Side-chain edits in a minibinder against a Streptomycetaceae polyketide cyclase/dehydrase family protein

The binder covered a stretch of β-sheet and a neighbouring loop on its target, a Streptomycetaceae protein of the polyketide cyclase/dehydrase and lipid transport family, of which the sequence below may be a single domain. The starting design had 72 residues and faced this surface with three strands of its own. All structures were computed, and each outcome came from comparing predicted interfaces, with nothing measured experimentally.

Target sequence: MPDAADEPPDIHWPAGFTPDRADCYSGARITVAAPAPRVFDLLVAAGGWPAWLPGVTGVRFHGACAGPLRQHDSFELLLAERHRFEVLVAELVPHRRLGLSGIAGGLQLYHAWLLTPSSGGHTLVASELVARGTTATAIREAPPVWANRLNARWLTGLRERTEAGGP

Starting binder sequence: MNIREVIDELFKEFPGKLTFAKLTDYGNVFFEIKKGEKTSLFVITYEQFKTRSKKEIFERVKEEARVVWGNQ

The predicted pose of the binder on its target:
Amino acid sequence: MPDAADEPPDIHWPAGFTPDRADCYSGARITVAAPAPRVFDLLVAAGGWPAWLPGVTGVRFHGACAGPLRQHDSFELLLAERHRFEVLVAELVPHRRLGLSGIAGGLQLYHAWLLTPSSGGHTLVASELVARGTTATAIREAPPVWANRLNARWLTGLRERTEAGGP
Amino acid sequence: MNIREVIDELFKEFPGKLTFAKLTDYGNVFFEIKKGEKTSLFVITYEQFKTRSKKEIFERVKEEARVVWGNQ
């Protein structure tokens, strides 16, 4: 049987946001000692992100929704208090996929989470981000250290929160 | 240009292809063109609505539809 950790993630990239055509790409993965439904429940509880996702300082839903994310929900994501993204939930498959489309000024992003069950009730979590636009070009020309570091910190935060038995 | 009217006209021009649009508080519009599993997700920004003609907006959406649906 194939080892999911050695295969490319099966992410449904929108047209124009494939990694090979991106101005900036970051991909990372981690194994979490919890089943996919538990991991996914934390991911879609976006109102709680500031408590455990490094650098996220706020989530402001458009409209009255404050519950778990659903397909086509939109919100503002505040990152480090000086970056504000408008975000659309572009893909949501319970316990499996969360795809987020975002825009901040001239920067356009697609951020995909893919959960793959693995042995022992664990979950392999892939987090991949593609960015395009003038700002993304500047990101690409610098080594992608900041994007990769942020992505890795997000995955570590998710694992720590999930495994600590938070609320 | 009335962005909501343009969105309504776009849905009429691309029936069954343009599957979703959302106008944000900042005047940006997220669009979704979909055929089965193939998807184009793109944004037309408020600045683009201000500086482009309606024809140019329609041509942008037509090109995104072509990427997903081909020359149909």

The target's strands presented polar residues (His72, Ser74, Glu76, Arg84, Glu86, Ser101) beside nonpolar and aromatic ones (Val87, Leu88, Ala90, Ile103, Tyr110), and the loop supplied Pro14 and Ala15. Every edit was made in the binder. Each variant was built from and compared with the incumbent, meaning the best design up to that point.

(1) Lys22Leu/Tyr26Trp. Lys22, on the binder's first strand, had hydrogen-bonded to the target's Ser74. Tyr26, in the following loop, had hydrogen-bonded to the target's Glu76 and lain against Arg84 and Glu86. The variant was strongly disfavored by the calculation and could not be placed reliably on the target. Leucine cannot donate a side-chain hydrogen bond, and tryptophan replaces a hydroxyl with a larger ring system, so either edit might have upset this polar region.

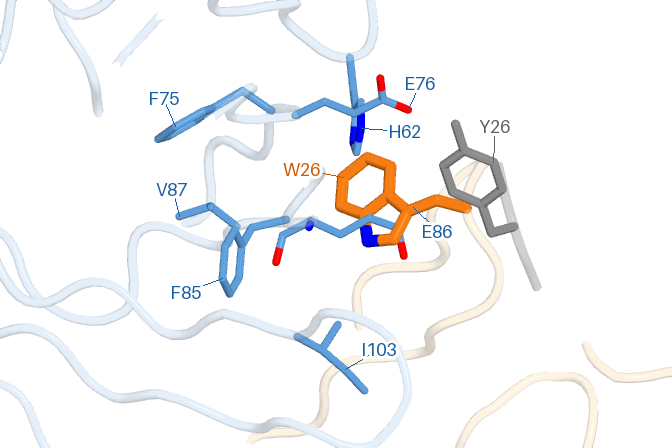
Tyr26Trp, with the variant laid onto the earlier pose near the target's Glu76, Glu86 and Ile103; in the close-ups the old side chain is gray, the new one orange and target residues blue. Dashes in these pictures mark polar contacts in a single prediction; only those that persist from model to model count as bonds in the text.

(2) Lys22Arg/Leu41Gln. Lys22 had bonded to the target's Ser74, while Leu41, on the third strand, had rested against the target's Pro14, Ala90 and Tyr110. This pair was predicted to bind more tightly and became the incumbent. Arg22 kept the bond to Ser74 and added one to the backbone of His72, as suits a guanidinium group with several donors. Gln41 still touched Pro14 and Ala90, gave up Tyr110, and bonded through its own backbone to the target's Gln108. The added hydrogen bonds may explain the gain, although the two edits were not separated.

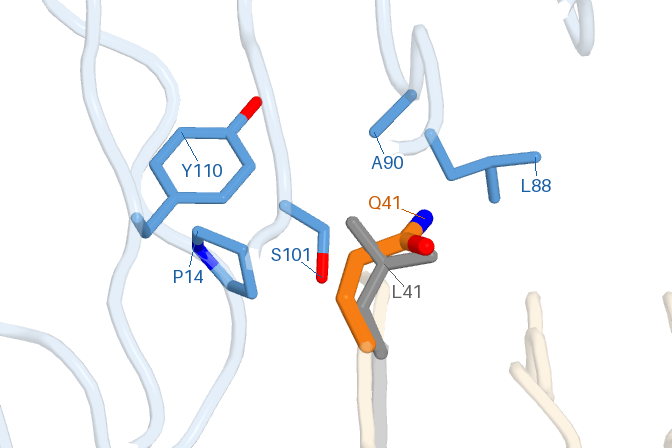
Leu41Gln beside the target's Pro14, Ala90 and Tyr110.

(3) Val43Tyr. Val43, on the third strand, had sat against the target's Ile103. Much weaker binding was predicted. The tyrosine spread over Ser101, Gly102 and Ile103, while the binder's Phe30 lost its contacts with Glu86, Val87 and Ile103. The larger ring probably competed for space that Phe30 already filled.

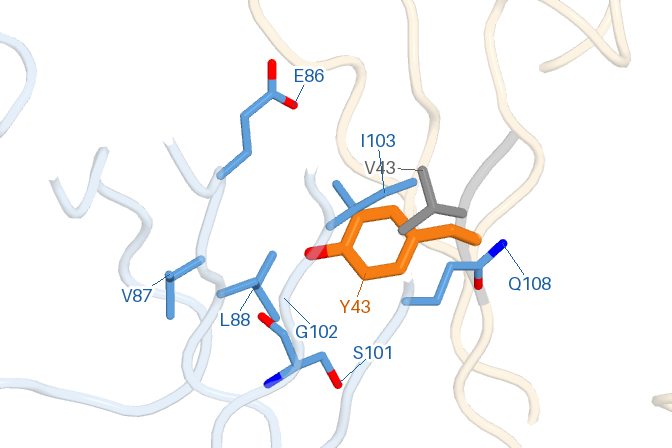
Val43Tyr with the target's Ser101, Gly102 and Ile103.

(4) Ser40Asn. Ser40, also on the third strand, had only grazed the target's Pro14 and Ala15. The calculation disfavored the edit. Asn40 lay against Ala15 and hydrogen-bonded to the backbone of Gly16, and the binder's Val67 also gained contact with Ala15. These added contacts did not explain the loss.

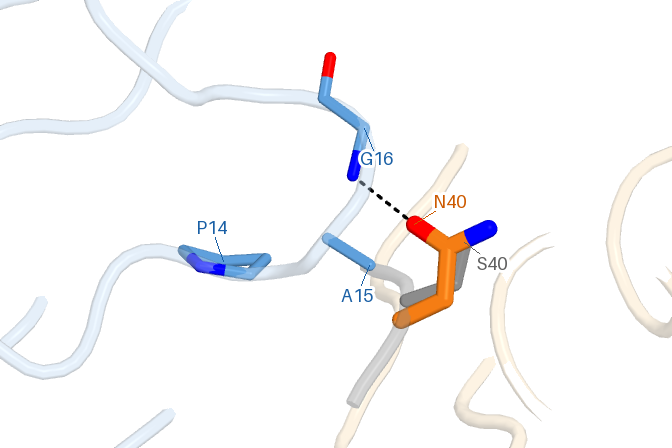
Ser40Asn next to the target's Pro14, Ala15 and Gly16.

(5) Phe20Gln/Tyr26Arg/Asn28Gln. Phe20, on the first strand, had covered the target's His72 and Leu88. Tyr26 had bonded to the target's Glu76, and Asn28, on the second strand, to Glu86. The variant was predicted to bind far more weakly. The binder adopted a different pose, in which Gln20 met the target's Ile30 and neither Arg26 nor Gln28 held a consistent contact. Loss of the aromatic ring at position 20 was a plausible cause, but any of the edits could have contributed.

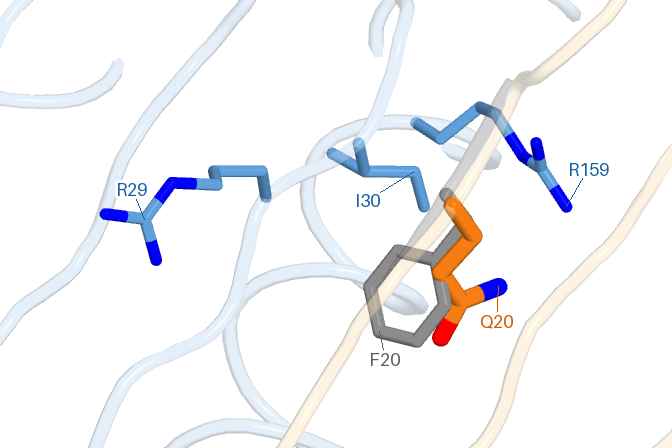
Phe20Gln, with the old binder laid onto the variant's pose, near the target's Arg29, Ile30 and Arg159.

(6) Phe30Met. From the second strand, Phe30 had spanned the target's Glu86, Val87, Leu88, Ser101, Gly102 and Ile103. Methionine was disfavored by the calculation. It retained much of this footprint but no longer reached Gly102 or Ile103. New contacts between the binder's Arg22 and the target's Ser74, and between the binder's Tyr26 and the target's Arg84, did not compensate. A broad, rigid ring appeared to cover this part of the sheet better than a narrow, flexible chain.

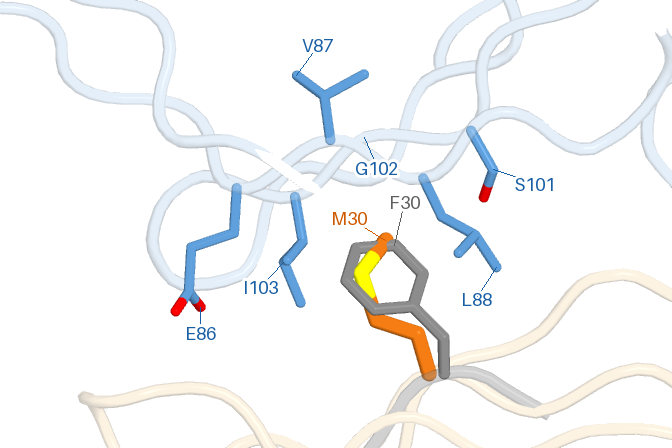
Phe30Met over the target's Glu86, Val87, Leu88, Ser101, Gly102 and Ile103.

(7) Phe20Thr/Phe30Ile/Val43Tyr. The original residues had formed much of the nonpolar interface, with Phe20 on the target's His72 and Leu88, Phe30 across the patch from Leu88 to Ile103, and Val43 on Ile103. Predicted binding fell sharply, and no dependable arrangement of the complex emerged. Val43Tyr had already been costly alone, and shrinking Phe30 at the same time did not rescue it in a variant that also lacked the ring at position 20.

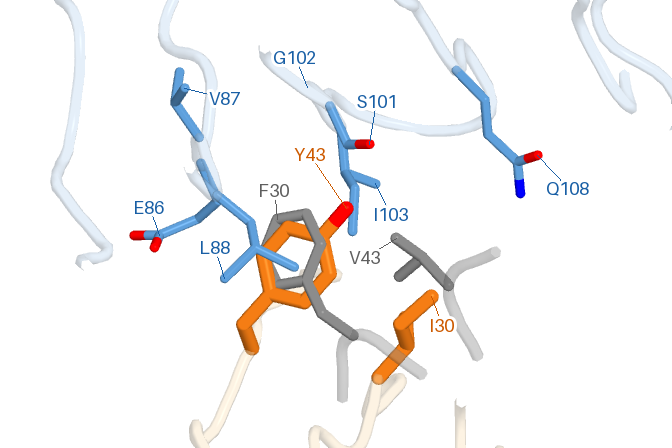
Phe30Ile and Val43Tyr with the target's Leu88, Ser101, Ile103 and Gln108.

(8) Thr24Arg/Asp25His. Thr24, on the first strand, had touched and hydrogen-bonded to the target's Glu86, which the adjacent loop residue Asp25 had merely brushed. The calculation weighed heavily against the pair and left the binder's position uncertain. Although arginine is complementary in charge to glutamate, it may have been too long to replace a short-range bond from threonine. The share of Asp25His in the result remained unknown.

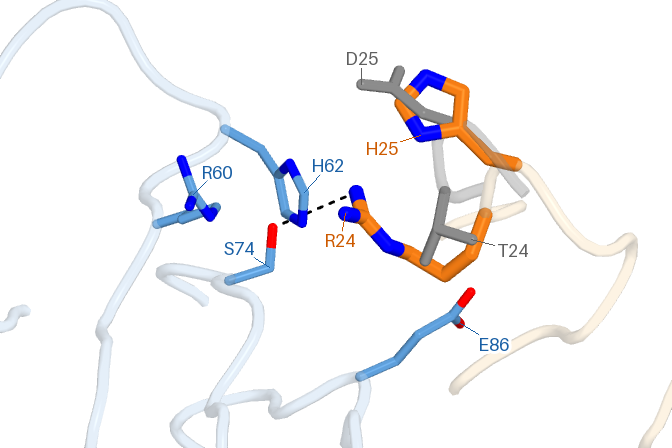
Thr24Arg and Asp25His near the target's Arg60, His62, Ser74 and Glu86.

(9) Phe20Asn/Asn28Phe/Glu32Gly. Phe20 had lain on the target's His72 and Leu88, Asn28 had bonded to Glu86, and Glu32, on the second strand, had bonded to His72. This variant was predicted to bind much more weakly, with no credible docking geometry. It removed a nonpolar contact and the bonding groups at positions 28 and 32 together, and glycine may also have loosened the strand, so no single cause could be assigned.

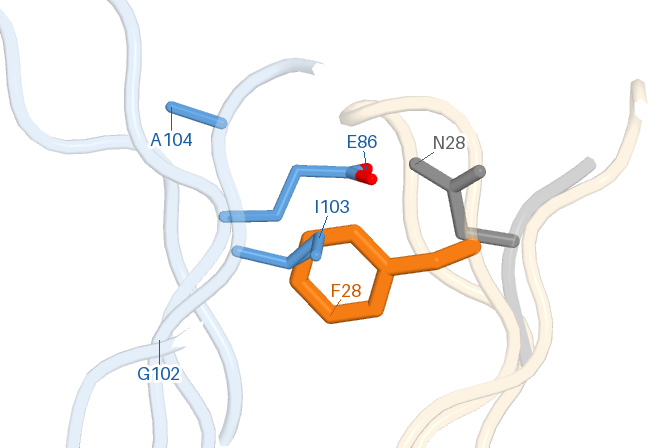
Asn28Phe, with the variant laid onto the earlier pose, near the target's Glu86, Gly102, Ile103 and Ala104.

(10) Phe20Asn. Here the ring covering the target's His72 and Leu88 was replaced alone. The edit was strongly disfavored, and the complex again could not be modelled with confidence. A small polar amide presumably could not bury those side chains as phenylalanine did. This suggested that losing Phe20 might have been enough to account for variants 5, 7 and 9.

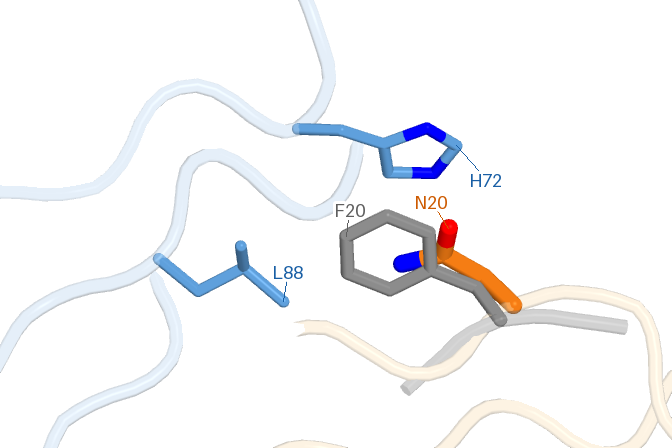
Phe20Asn against the target's His72 and Leu88.

(11) Val67Leu. Val67, in a helix near the binder's C-terminus, had been in marginal contact with the target's Ala15. The calculation favored leucine, and the edit was carried forward with Arg22 and Gln41. Leu67 rested fully against Ala15. Its extra carbon probably closed a small gap between the helix and the target's loop.

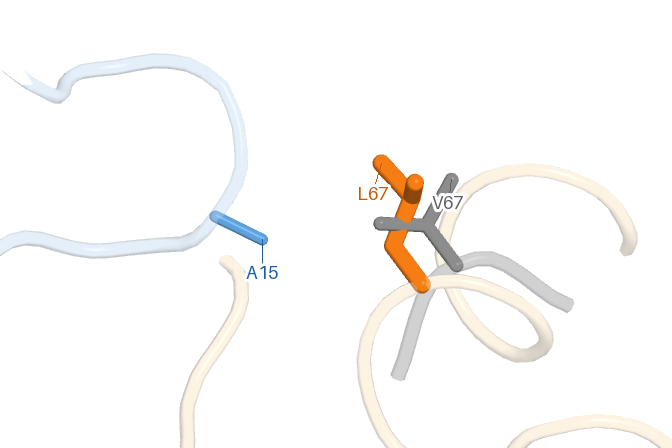
Val67Leu beside the target's Ala15.

(12) Glu37Leu. Glu37, in a binder loop, had only skimmed the target's His12. Predicted binding was essentially unchanged, and the incumbent was retained. Leu37 did settle against His12, but this contact at the rim of the interface seemed to be worth little.

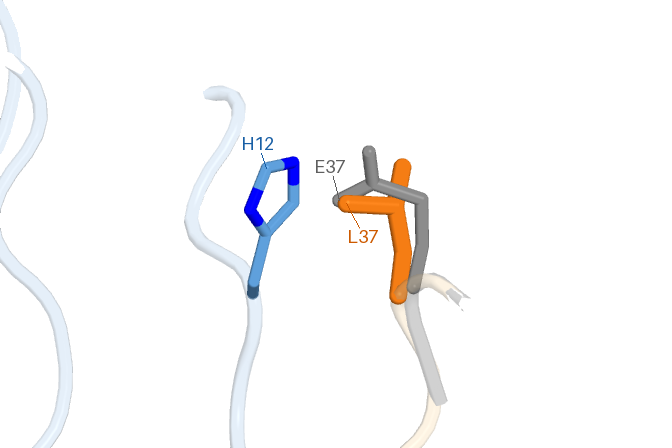
Glu37Leu beside the target's His12.

(13) Arg22Gln/Phe30Leu. Arg22 had bonded to the target's Ser74 and the backbone of His72, and Phe30 had covered the central patch around Leu88 and Ile103. A large loss of binding was predicted, and the binder found no well-defined position. Both replacements were smaller, so glutamine may have fallen short of its partners and leucine may have left the patch partly exposed. The latter would agree with the result for Phe30Met.

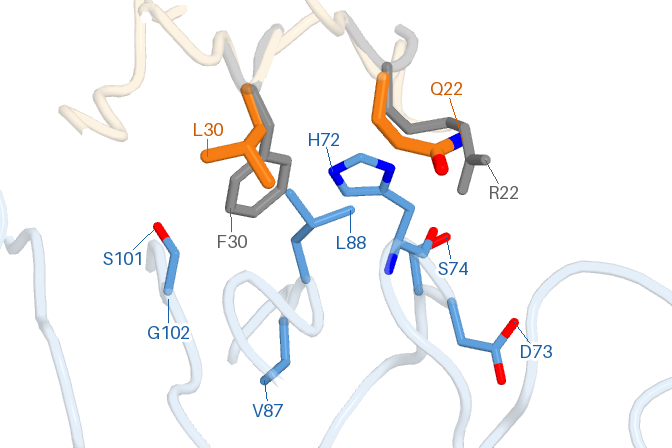
Arg22Gln and Phe30Leu, with the variant laid onto the earlier pose, near the target's His72, Ser74, Leu88 and Ser101.

(14) Glu32Val. Glu32 had hydrogen-bonded to the target's His72. The variant was predicted to bind more weakly. Val32 made only glancing contact with His72 and Leu88. Although valine is well suited to a strand, it could not replace the bond to the imidazole, which was the likely source of the loss.

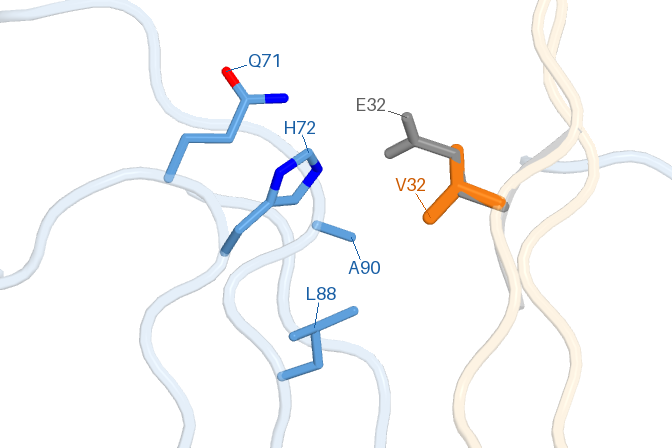
Glu32Val near the target's Gln71, His72, Leu88 and Ala90.

(15) Tyr26Asp. Tyr26 had bonded to the target's Glu76 and lain along Arg84 and Glu86. Aspartate was heavily disfavored by the calculation, which gave no trustworthy placement of the binder. The edit shortened the side chain and put a negative charge near both glutamates. Repulsion and lost contact area probably outweighed any attraction to Arg84.

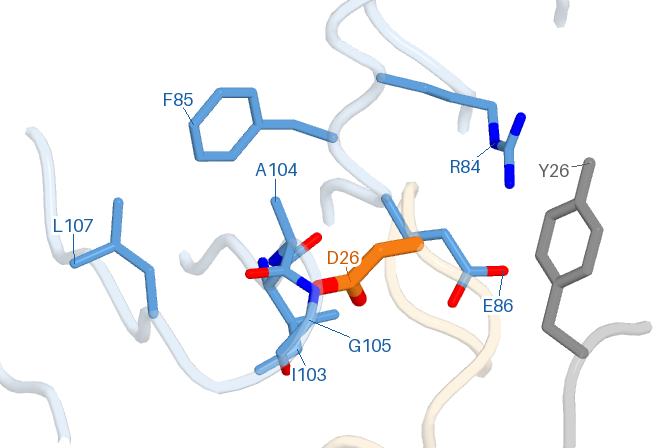
Tyr26Asp, with the variant laid onto the earlier pose, near the target's Arg84, Glu86 and Ile103.

(16) Asn28Tyr. Asn28 had donated a hydrogen bond to the target's Glu86. With tyrosine, binding was predicted to be far weaker, and the pose became uncertain. The ring was probably too bulky for the space beside Glu86 and Ile103, and its hydroxyl too far from the backbone to reproduce the amide's bond.

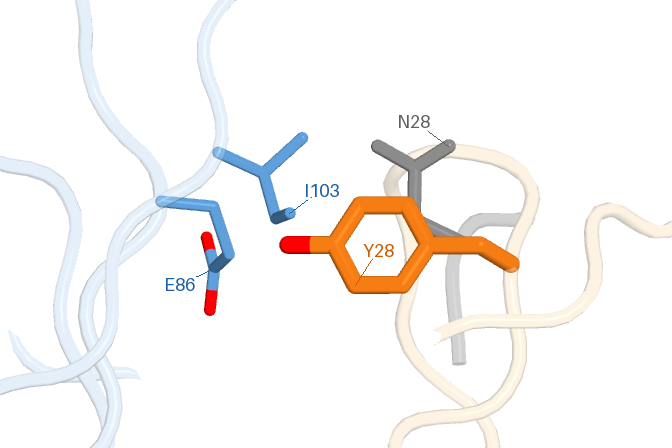
Asn28Tyr with the target's Glu86 and Ile103.

(17) Tyr26Arg/Ser40Asn/Leu67Phe. Tyr26 had bonded to the target's Glu76 and touched Arg84 and Glu86, Ser40 had lightly met Pro14 and Ala15, and Leu67 had rested on Ala15. The combination was predicted to bind more tightly, and all three edits entered the incumbent. Arg26 formed a salt bridge with Glu76 and still lay along Glu86 and Arg84, despite sharing the latter's charge. Asn40 bonded to the backbone of Gly16, and Phe67 extended across the target's Ala15, Gly16 and Arg21. Elsewhere, the binder's Arg22 gained contact with Leu88 and its Asn28 with Ile103, while its Arg60 came near the target's like-charged Arg132. The salt bridge and wider coverage of the loop were plausible sources of the gain, but no edit could be credited individually. Ser40Asn had been disfavored alone, and Tyr26Arg had appeared in the strongly disfavored variant 5, which lacked Phe20.

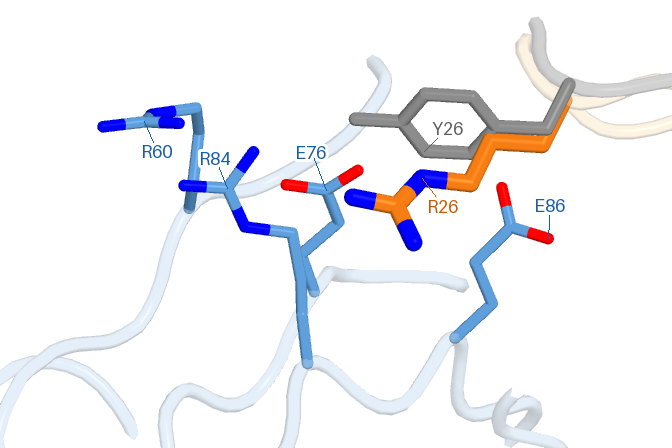
Tyr26Arg among the target's Arg60, Glu76, Arg84 and Glu86.

(18) Glu32Pro. Glu32 had remained hydrogen-bonded to the target's His72. The calculation disfavored proline by a wide margin. Pro32 touched His72 and Leu88 without forming that bond, and the binder's Phe67 lost contact with Gly16. New contacts from the binder's Arg22, Thr24 and Gln41 to the target's Ser74, His62 and Ser101, respectively, did not make up the difference. Proline lacks a backbone NH and may have distorted the second strand, which would explain a larger penalty than valine had incurred.

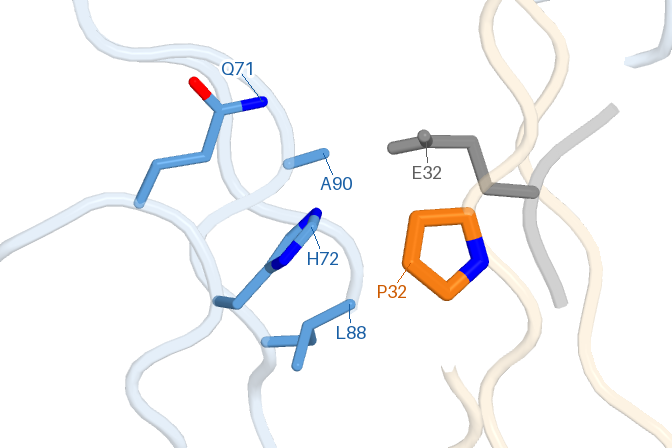
Glu32Pro near the target's Gln71, His72, Leu88 and Ala90.

(19) Asp25Tyr/Val68Phe. Asp25 had been at the edge of contact with the target's Glu86, as had the helical residue Val68 with Ala15. The variant was predicted to bind much more weakly and was not kept. Tyr25 reached the target's His62 and bonded through its backbone to Glu86, whereas Phe68 found no lasting partner. The binder's Thr39 lost its backbone pairing with Ala15, its Asn40 shifted from Gly16 to Ala15, and its Val43 lost contact with Gln108. The added bulk seemed to have displaced the third strand relative to the target's loop, though which ring was responsible was unclear.

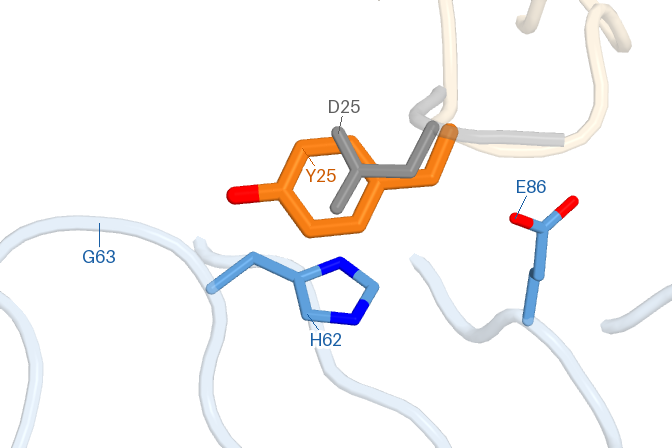
Asp25Tyr near the target's His62, Gly63 and Glu86.

The best design overall was variant 17, which differed from the start by Lys22Arg/Tyr26Arg/Ser40Asn/Leu41Gln/Val67Phe. It was predicted to bind much more tightly than the starting design, and its interface was modelled with confidence.

Final binder sequence: MNIREVIDELFKEFPGKLTFARLTDRGNVFFEIKKGEKTNQFVITYEQFKTRSKKEIFERVKEEARFVWGNQ

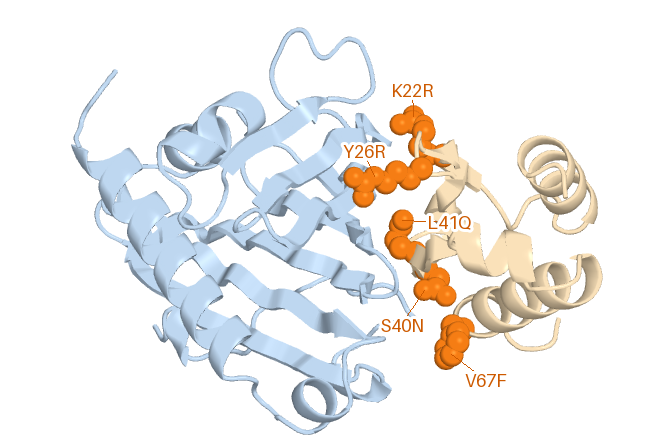
The final complex, with the target in pale blue, the binder in pale orange and side chains that differ from the start as orange spheres.

Against this target, the predictions favored an aromatic core in the binder, with Phe20 over the target's His72 and Leu88, Phe30 across the patch from Leu88 to Ile103, and a compact Val43 beside Phe30. Around that core they favored polar side chains matched in reach to their partners: the binder's Glu32 for the target's His72, Arg22 for Ser74 and the His72 backbone, and the short Thr24 and Asn28 for Glu86. Position 26 suited a long hydrogen-bond donor, tyrosine or arginine, directed at the target's Glu76. At the target's Pro14–Gly16 loop, the preferred designs kept the backbone pairing of the binder's Thr39 with Ala15 and carried a nonpolar residue larger than valine at position 67. Support for Arg22, Arg26, Asn40, Gln41 and Phe67 came only from combined edits.

The predictions argued against replacing either core phenylalanine with a smaller residue, placing tyrosine at position 28 or 43, introducing a negative charge at position 26, or giving up the His72 bond at position 32, especially for proline. Added contacts at the rim were not reliably favored, and large side chains were disfavored where they appeared to displace contacts already in place.